The target was the nascent polypeptide-associated complex subunit alpha-like UBA domain-containing protein from Trebouxiophyceae.

Target sequence: MSDETGANPEEKKDREKKEEDKALDTLTDVVEEKELDANKVKKAMTEMAAAQQKNREAQRLREKELAAVKVNPADIDIFASEFELDKKTAERRLREHKGDLRQALEACL

Starting minibinder: QSRALIRKRRSLRDFIRGAKAVLAALAAAGSREARRLRREALRIFVDEMLEMISEIREEMAKDKARKAAQ

This is the structural model for those sequences.
């Protein structure tokens, strides 16, 4: 609970504390605006490039794993015909479910 | 394609159409019981479709073998 009864010493203390908090915020901003801003940007750009490289490598690995999935050609033909998909789409759908026809059928119903 | 294969593929197509209609009706009902029935119906329908597809695979293999023997 705070006591506020006119212009007493406690109101002056609160005002002085606000001024100190503003001064600390200003000093923090100055430190952040130095050459640290330039270094932070460079570091962020380096980390973004590294993250994109990791994403490309993960994508490449996933595509390799999908290509290795064995899919019955008869299943591709049946799936494409009955769900009115082109064969490339049907093949991809089946590969995404690791050739598991049950899961692929469940997803298309 | 043989007559047997044509009939089996048509049966699968008709079955899928009916299955989709039933699942849609259950989804539209929206109740907890309808959601339960929809999950059970989906399982039953997929089990039957797997059997029908297995029969179609077998018929395709028979047709391929006949053509190779001629």
């Amino acid at each position: 609970m705070s006591d506020e009864t006119g212009a007493n010493p406690e109101e002056k203390k609160d005002r002085e504390k606000k001024e100190e908090d503003k001064a600390l915020d200003t000093l923090t901003d100055v430190v952040e605006e130095k050459e640290l801003d330039a270094n932070k940007v460079k570091k962020a750009m380096t980390e973004m490039a590294a993250a994109q490289q990791k994403n490309r490598e993960a994508q490449r690995l996933r595509e390799k794993e999908l290509a290795a999935v064995k899919v019955n050609p008869a299943d591709i033909d049946i799936f494409a015909s009955e769900f009115e998909l082109d064969k490339k789409t049907a093949e991809r759908r089946l590969r995404e479910h690791k050739g598991d026809l049950r899961q692929a059928l469940e997803a298309c119903l | 394609q043989s007559r047997a294969l044509i009939r089996k593929r048509r049966s699968l197509r008709d079955f899928i159409r009916g299955a989709k209609a039933v699942l849609a009706a259950l989804a539209a009902a929206g109740s907890r019981e309808a959601r339960r029935l929809r999950r059970e119906a989906l399982r039953i329908f997929v089990d039957e479709m797997l059997e029908m597809i297995s029969e179609i695979r077998e018929e395709m293999a028979k047709d391929k073998a006949r053509k190779a023997a001629q």

All structures and binding effects described here were predicted computationally, and none was measured.

The first mutant, I16V/R39K, came out ahead of the starting design in the prediction and became the parent. In binder helix 1, I16 had rested against target E82 and F83, whereas the smaller valine reached only F83. Position 39, in helix 2, had no lasting target contact before or after. Binder R13 gained packing with target E82, binder R17 a salt bridge to target E84, and binder M49 contact with target F83. These adjustments may have helped, but neither change could be credited alone.

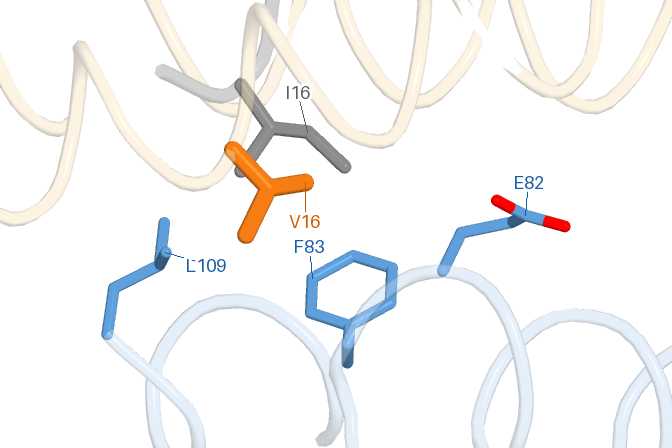
I16V with target E82, F83 and L109, showing the old side chain in gray, the new one in orange and target residues in blue. Here and below, any dashes link polar atoms that lie close in one sampled model; the text goes by what most predictions agree on, which may be fewer bonds.

R57K also came out ahead and was carried forward. Lysine kept the salt bridge from helix 2 to target D75. Helix 1 exchanged several contacts, losing salt bridges to target E82 and E84 while binder R13 gained a hydrogen bond to target S81 and binder K20 replaced V16 against target F83. The exchange did not clearly explain the gain.

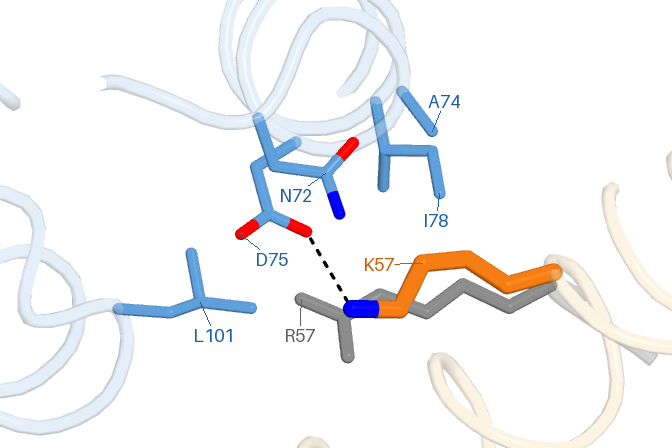
R57K among target N72, A74, D75, I78 and L101.

R9K/L50D fell far behind the parent. No reliable binding arrangement was predicted. Binder R9 had formed a salt bridge with target D77, and binder L50 had lain against target L101, R102 and L105. Since lysine conserved the charge at position 9, the likelier cause was aspartate, which is costly to strip of water and bury among leucines.

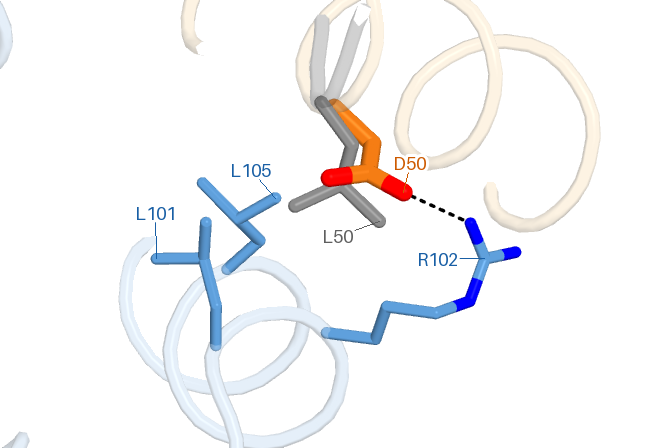
L50D beside target L101, R102 and L105.

R9T/L50D likewise finished far behind, again without a dependable placement on the target. Threonine removed the charge that had paired with target D77. The shared aspartate strengthened the suspicion against L50D, although that change was never tested alone.

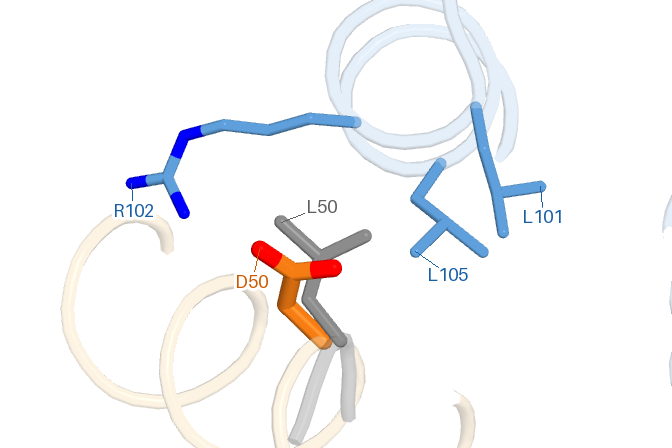
L50D from the R9T/L50D mutant, with target L101, R102 and L105.

The prediction put M49Q far behind and could not place the binder with confidence. In the parent, this helix 2 methionine had nestled against target L105 and L109. Glutamine is similar in length, so its polar amide was probably the poor match for those leucines.

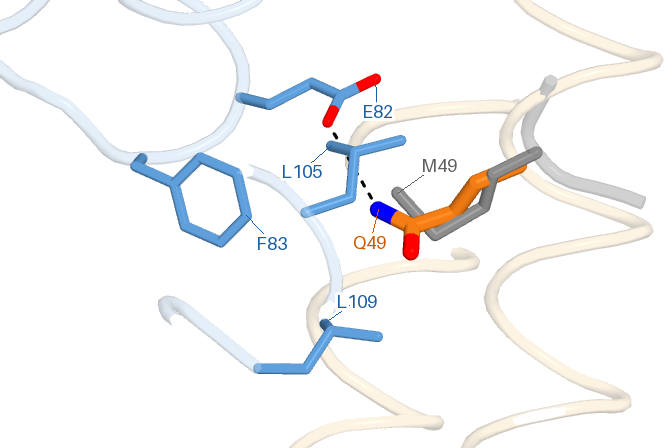
M49Q near target E82, F83, L105 and L109.

K57I came out far behind. Isoleucine touched target A74 and I78 but gave up the salt bridge to target D75, and binder M60 lost contact with target A74. The branched, nonpolar side chain apparently could not compensate for the missing charge pair.

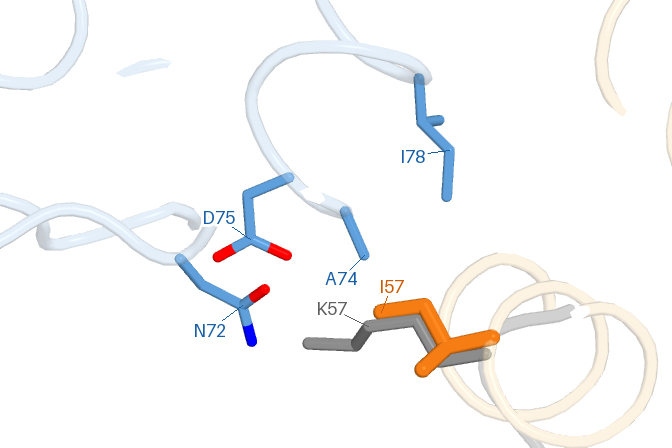
K57I with target N72, A74, D75 and I78.

M49L/K57R trailed the parent by a wide margin. Leucine still met target L105 and L109, and arginine still paired with target D75, so the direct contacts explained little. Helix 1 regained some earlier contacts, but binder R13 lost its hydrogen bond to target S81, and binder K20 left target F83 and L109. Undoing the favorable R57K probably contributed, and branched leucine may have fitted less well than flexible methionine.

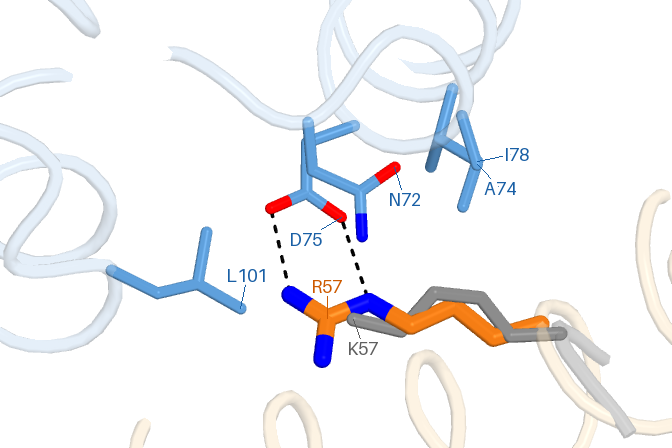
K57R among target N72, A74, D75, I78 and L101.

L42Y/V46L ended far behind in the prediction. Both helix 2 positions kept their target partners: E106 and L109 for tyrosine, and R102, L105 and E106 for leucine, which also reached L109. However, binder K20 separated from target F83 and L109, and binder M60 from target A74. The added bulk may have altered how both helices sat on the target.

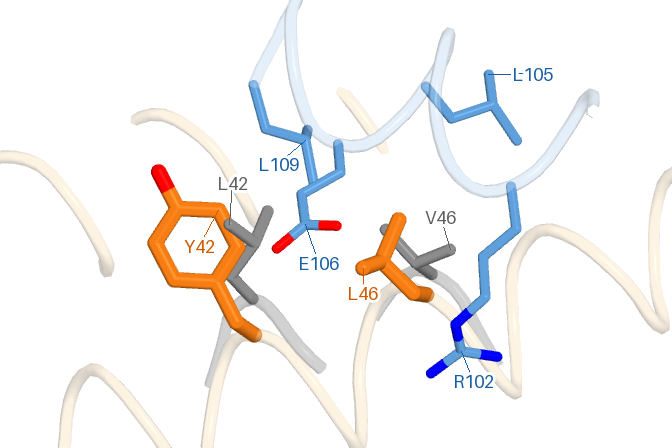
V46L and L42Y facing target R102, L105, E106 and L109.

R13D/L42F came out behind. Binder R13 had hydrogen-bonded to the side chain and backbone of target S81 and formed a salt bridge with target E82. Aspartate instead set a negative charge beside that glutamate, making repulsion a plausible cause. Phenylalanine retained contact with target E106 and L109, but binder V46 lost target L105, so the second change could not be discounted.

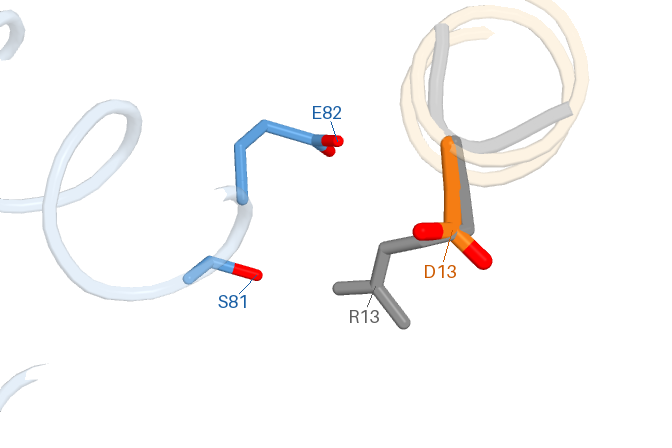
R13D next to target S81 and E82.

With L12M/R38Y, the mutant fell far behind. Methionine lay against target E82 as leucine had, while tyrosine lost the glancing contact that binder R38 had made with target L109. Other helix 1 contacts around target E82 were rearranged, binder K20 lost target L109, and binder M60 lost target A74. The modest differences at the changed positions did not account for so large a setback.

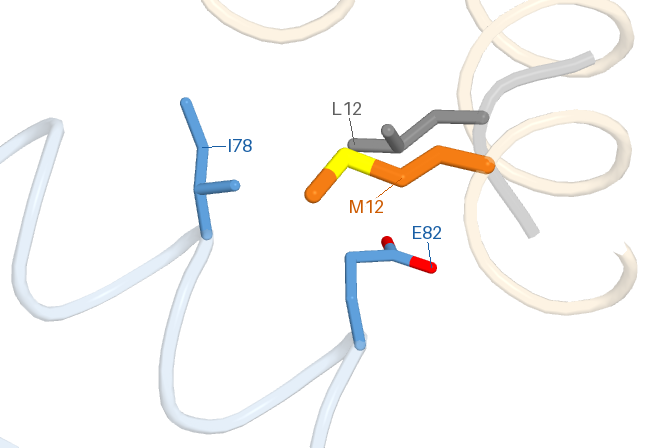
L12M beside target I78 and E82.

E40R came out ahead in the prediction and became the new parent. Neither side chain at this helix 2 position engaged the target consistently, so contacts offered no explanation. Reversing the charge may have improved longer-range attraction to the acidic binding site.

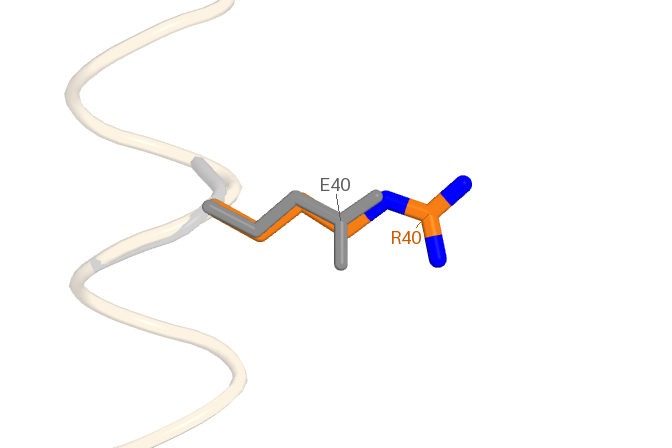
E40R on the binder, with no target residue close enough to be drawn.

Repeated on this parent, M49Q again finished far behind. This time glutamine was modelled against target L105 and L109, with a hydrogen bond to target E82. Binder R13 lost its salt bridge to that glutamate, and binder K20 lost target L109. Even with a polar partner, the amide appeared to be a poor substitute for methionine.

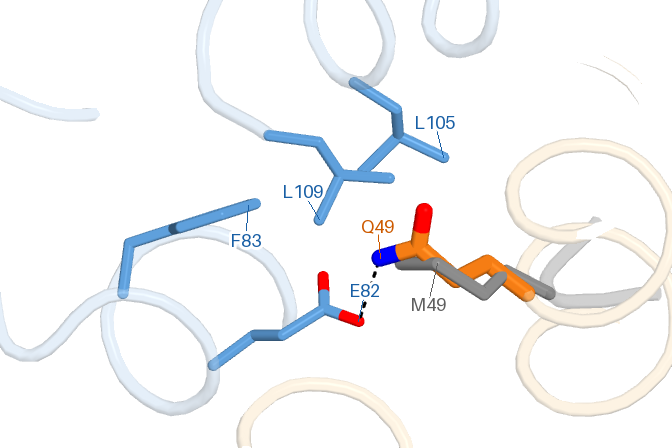
M49Q with target E82, F83, L105 and L109.

K57M landed behind the parent. Methionine lay along target A74, D75 and I78 but had no charge with which to form a salt bridge. Together with K57I, this suggested that the charge mattered more than added packing, although charge alone could not explain the preference for lysine over arginine.

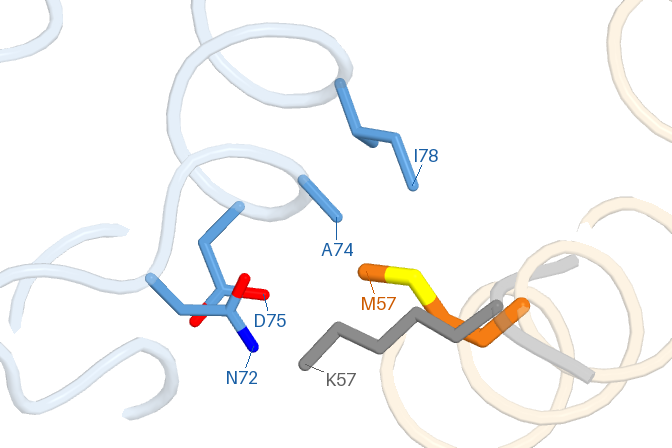
K57M alongside target N72, A74, D75 and I78.

The prediction also placed R9H/L42R behind. Histidine traded the salt bridge to target D77 for a hydrogen bond to target E82, and arginine only grazed target E106 and L109 where leucine had packed against the latter. Despite some new contacts, including binder F45 with target L109, the salt bridge between binder R13 and target E82 disappeared. Lost charge pairing, weaker nonpolar packing at position 42, or both could have been responsible.

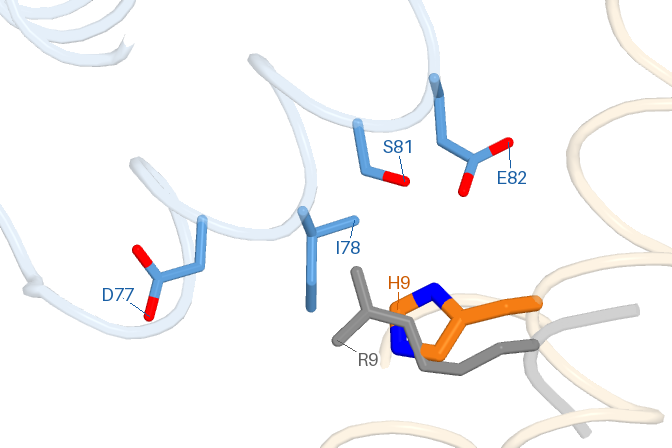
R9H near target D77, I78, S81 and E82.

A27R/A34S moved ahead of the parent, and both changes were kept. Neither alanine had made a persistent target contact. The long arginine reached from helix 1 to hydrogen-bond with the backbone of target L109, while serine in helix 2 remained unengaged. The new bond was a plausible source of the gain, but the changes were not separated.

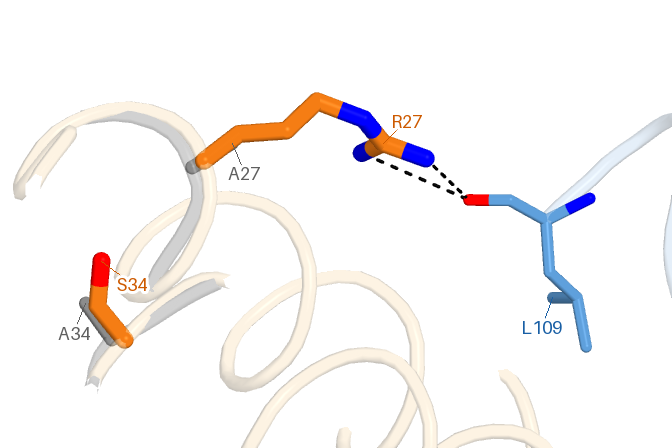
A27R and A34S with target L109.

L23M/L50N came out behind. Binder L23 had packed against target L109, and binder L50 against target L101, R102 and L105, but their replacements only brushed those residues. Binder K20 also lost its packing, and new salt bridges from helix 1 to target E82 and E84 evidently did not compensate. As with the L50D mutants, the result was consistent with a need for a nonpolar residue at position 50.

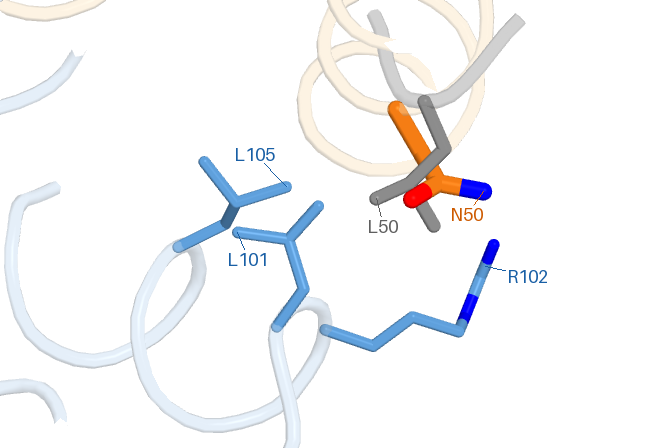
L50N facing target L101, R102 and L105.

I56A came out about level with the parent and was not adopted. Isoleucine in helix 2 had rested on target I78, which alanine scarcely reached. That contact therefore seemed to add little to predicted binding.

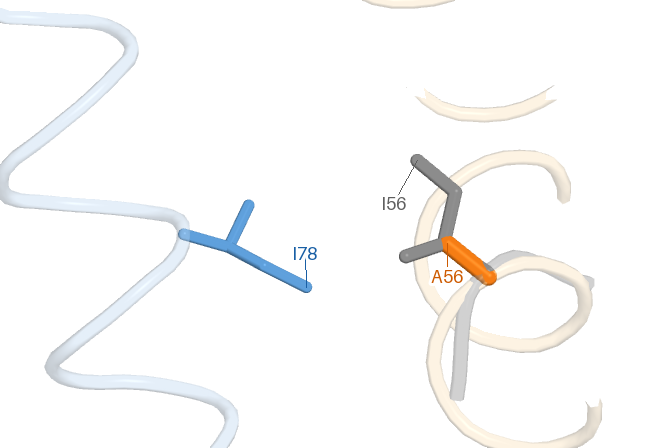
I56A opposite target I78.

The best design overall carried I16V/A27R/A34S/R39K/E40R/R57K and came out far ahead of the start, with a confidently predicted interface.

Final sequence: QSRALIRKRRSLRDFVRGAKAVLAALRAAGSRESRRLRKRALRIFVDEMLEMISEIKEEMAKDKARKAAQ

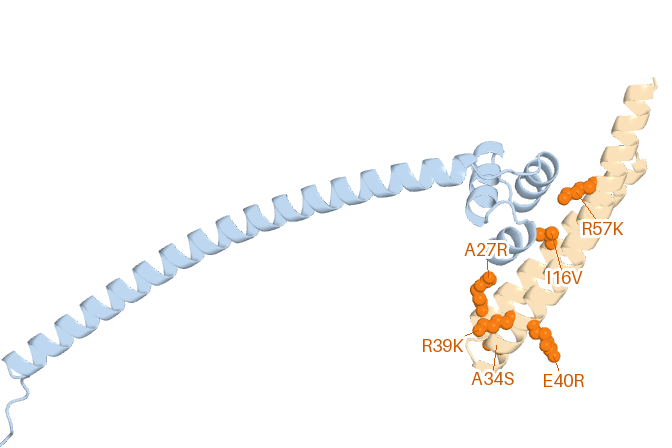
The final complex, with the target in pale blue, the binder in pale orange and side chains that differ from the start as orange spheres.

Overall, the predictions favored a nonpolar face on binder helix 2, with L42, V46, M49, L50 and I53 covering the target surface around I78, L101, L105 and L109. Methionine at 49 had the most direct support, leucine at 50 was supported by paired changes, and position 56 tolerated alanine. From helix 1, binder K20 and L23 added packing against target L109.

Around this core, the favored designs used complementary charges, pairing binder K57 with target D75, binder R9 with target D77, binder R13 with target E82, and the unvaried binder D47 with target R102. Lysine was the best residue tried at 57, arginine was preferred to glutamate at 40, and arginine at 27 supplied a hydrogen bond to the target backbone. The predictions argued against polar side chains at binder positions 49 and 50 and uncharged ones at 57 and, less conclusively, against an acidic residue at 13 or extra bulk at 42 and 46.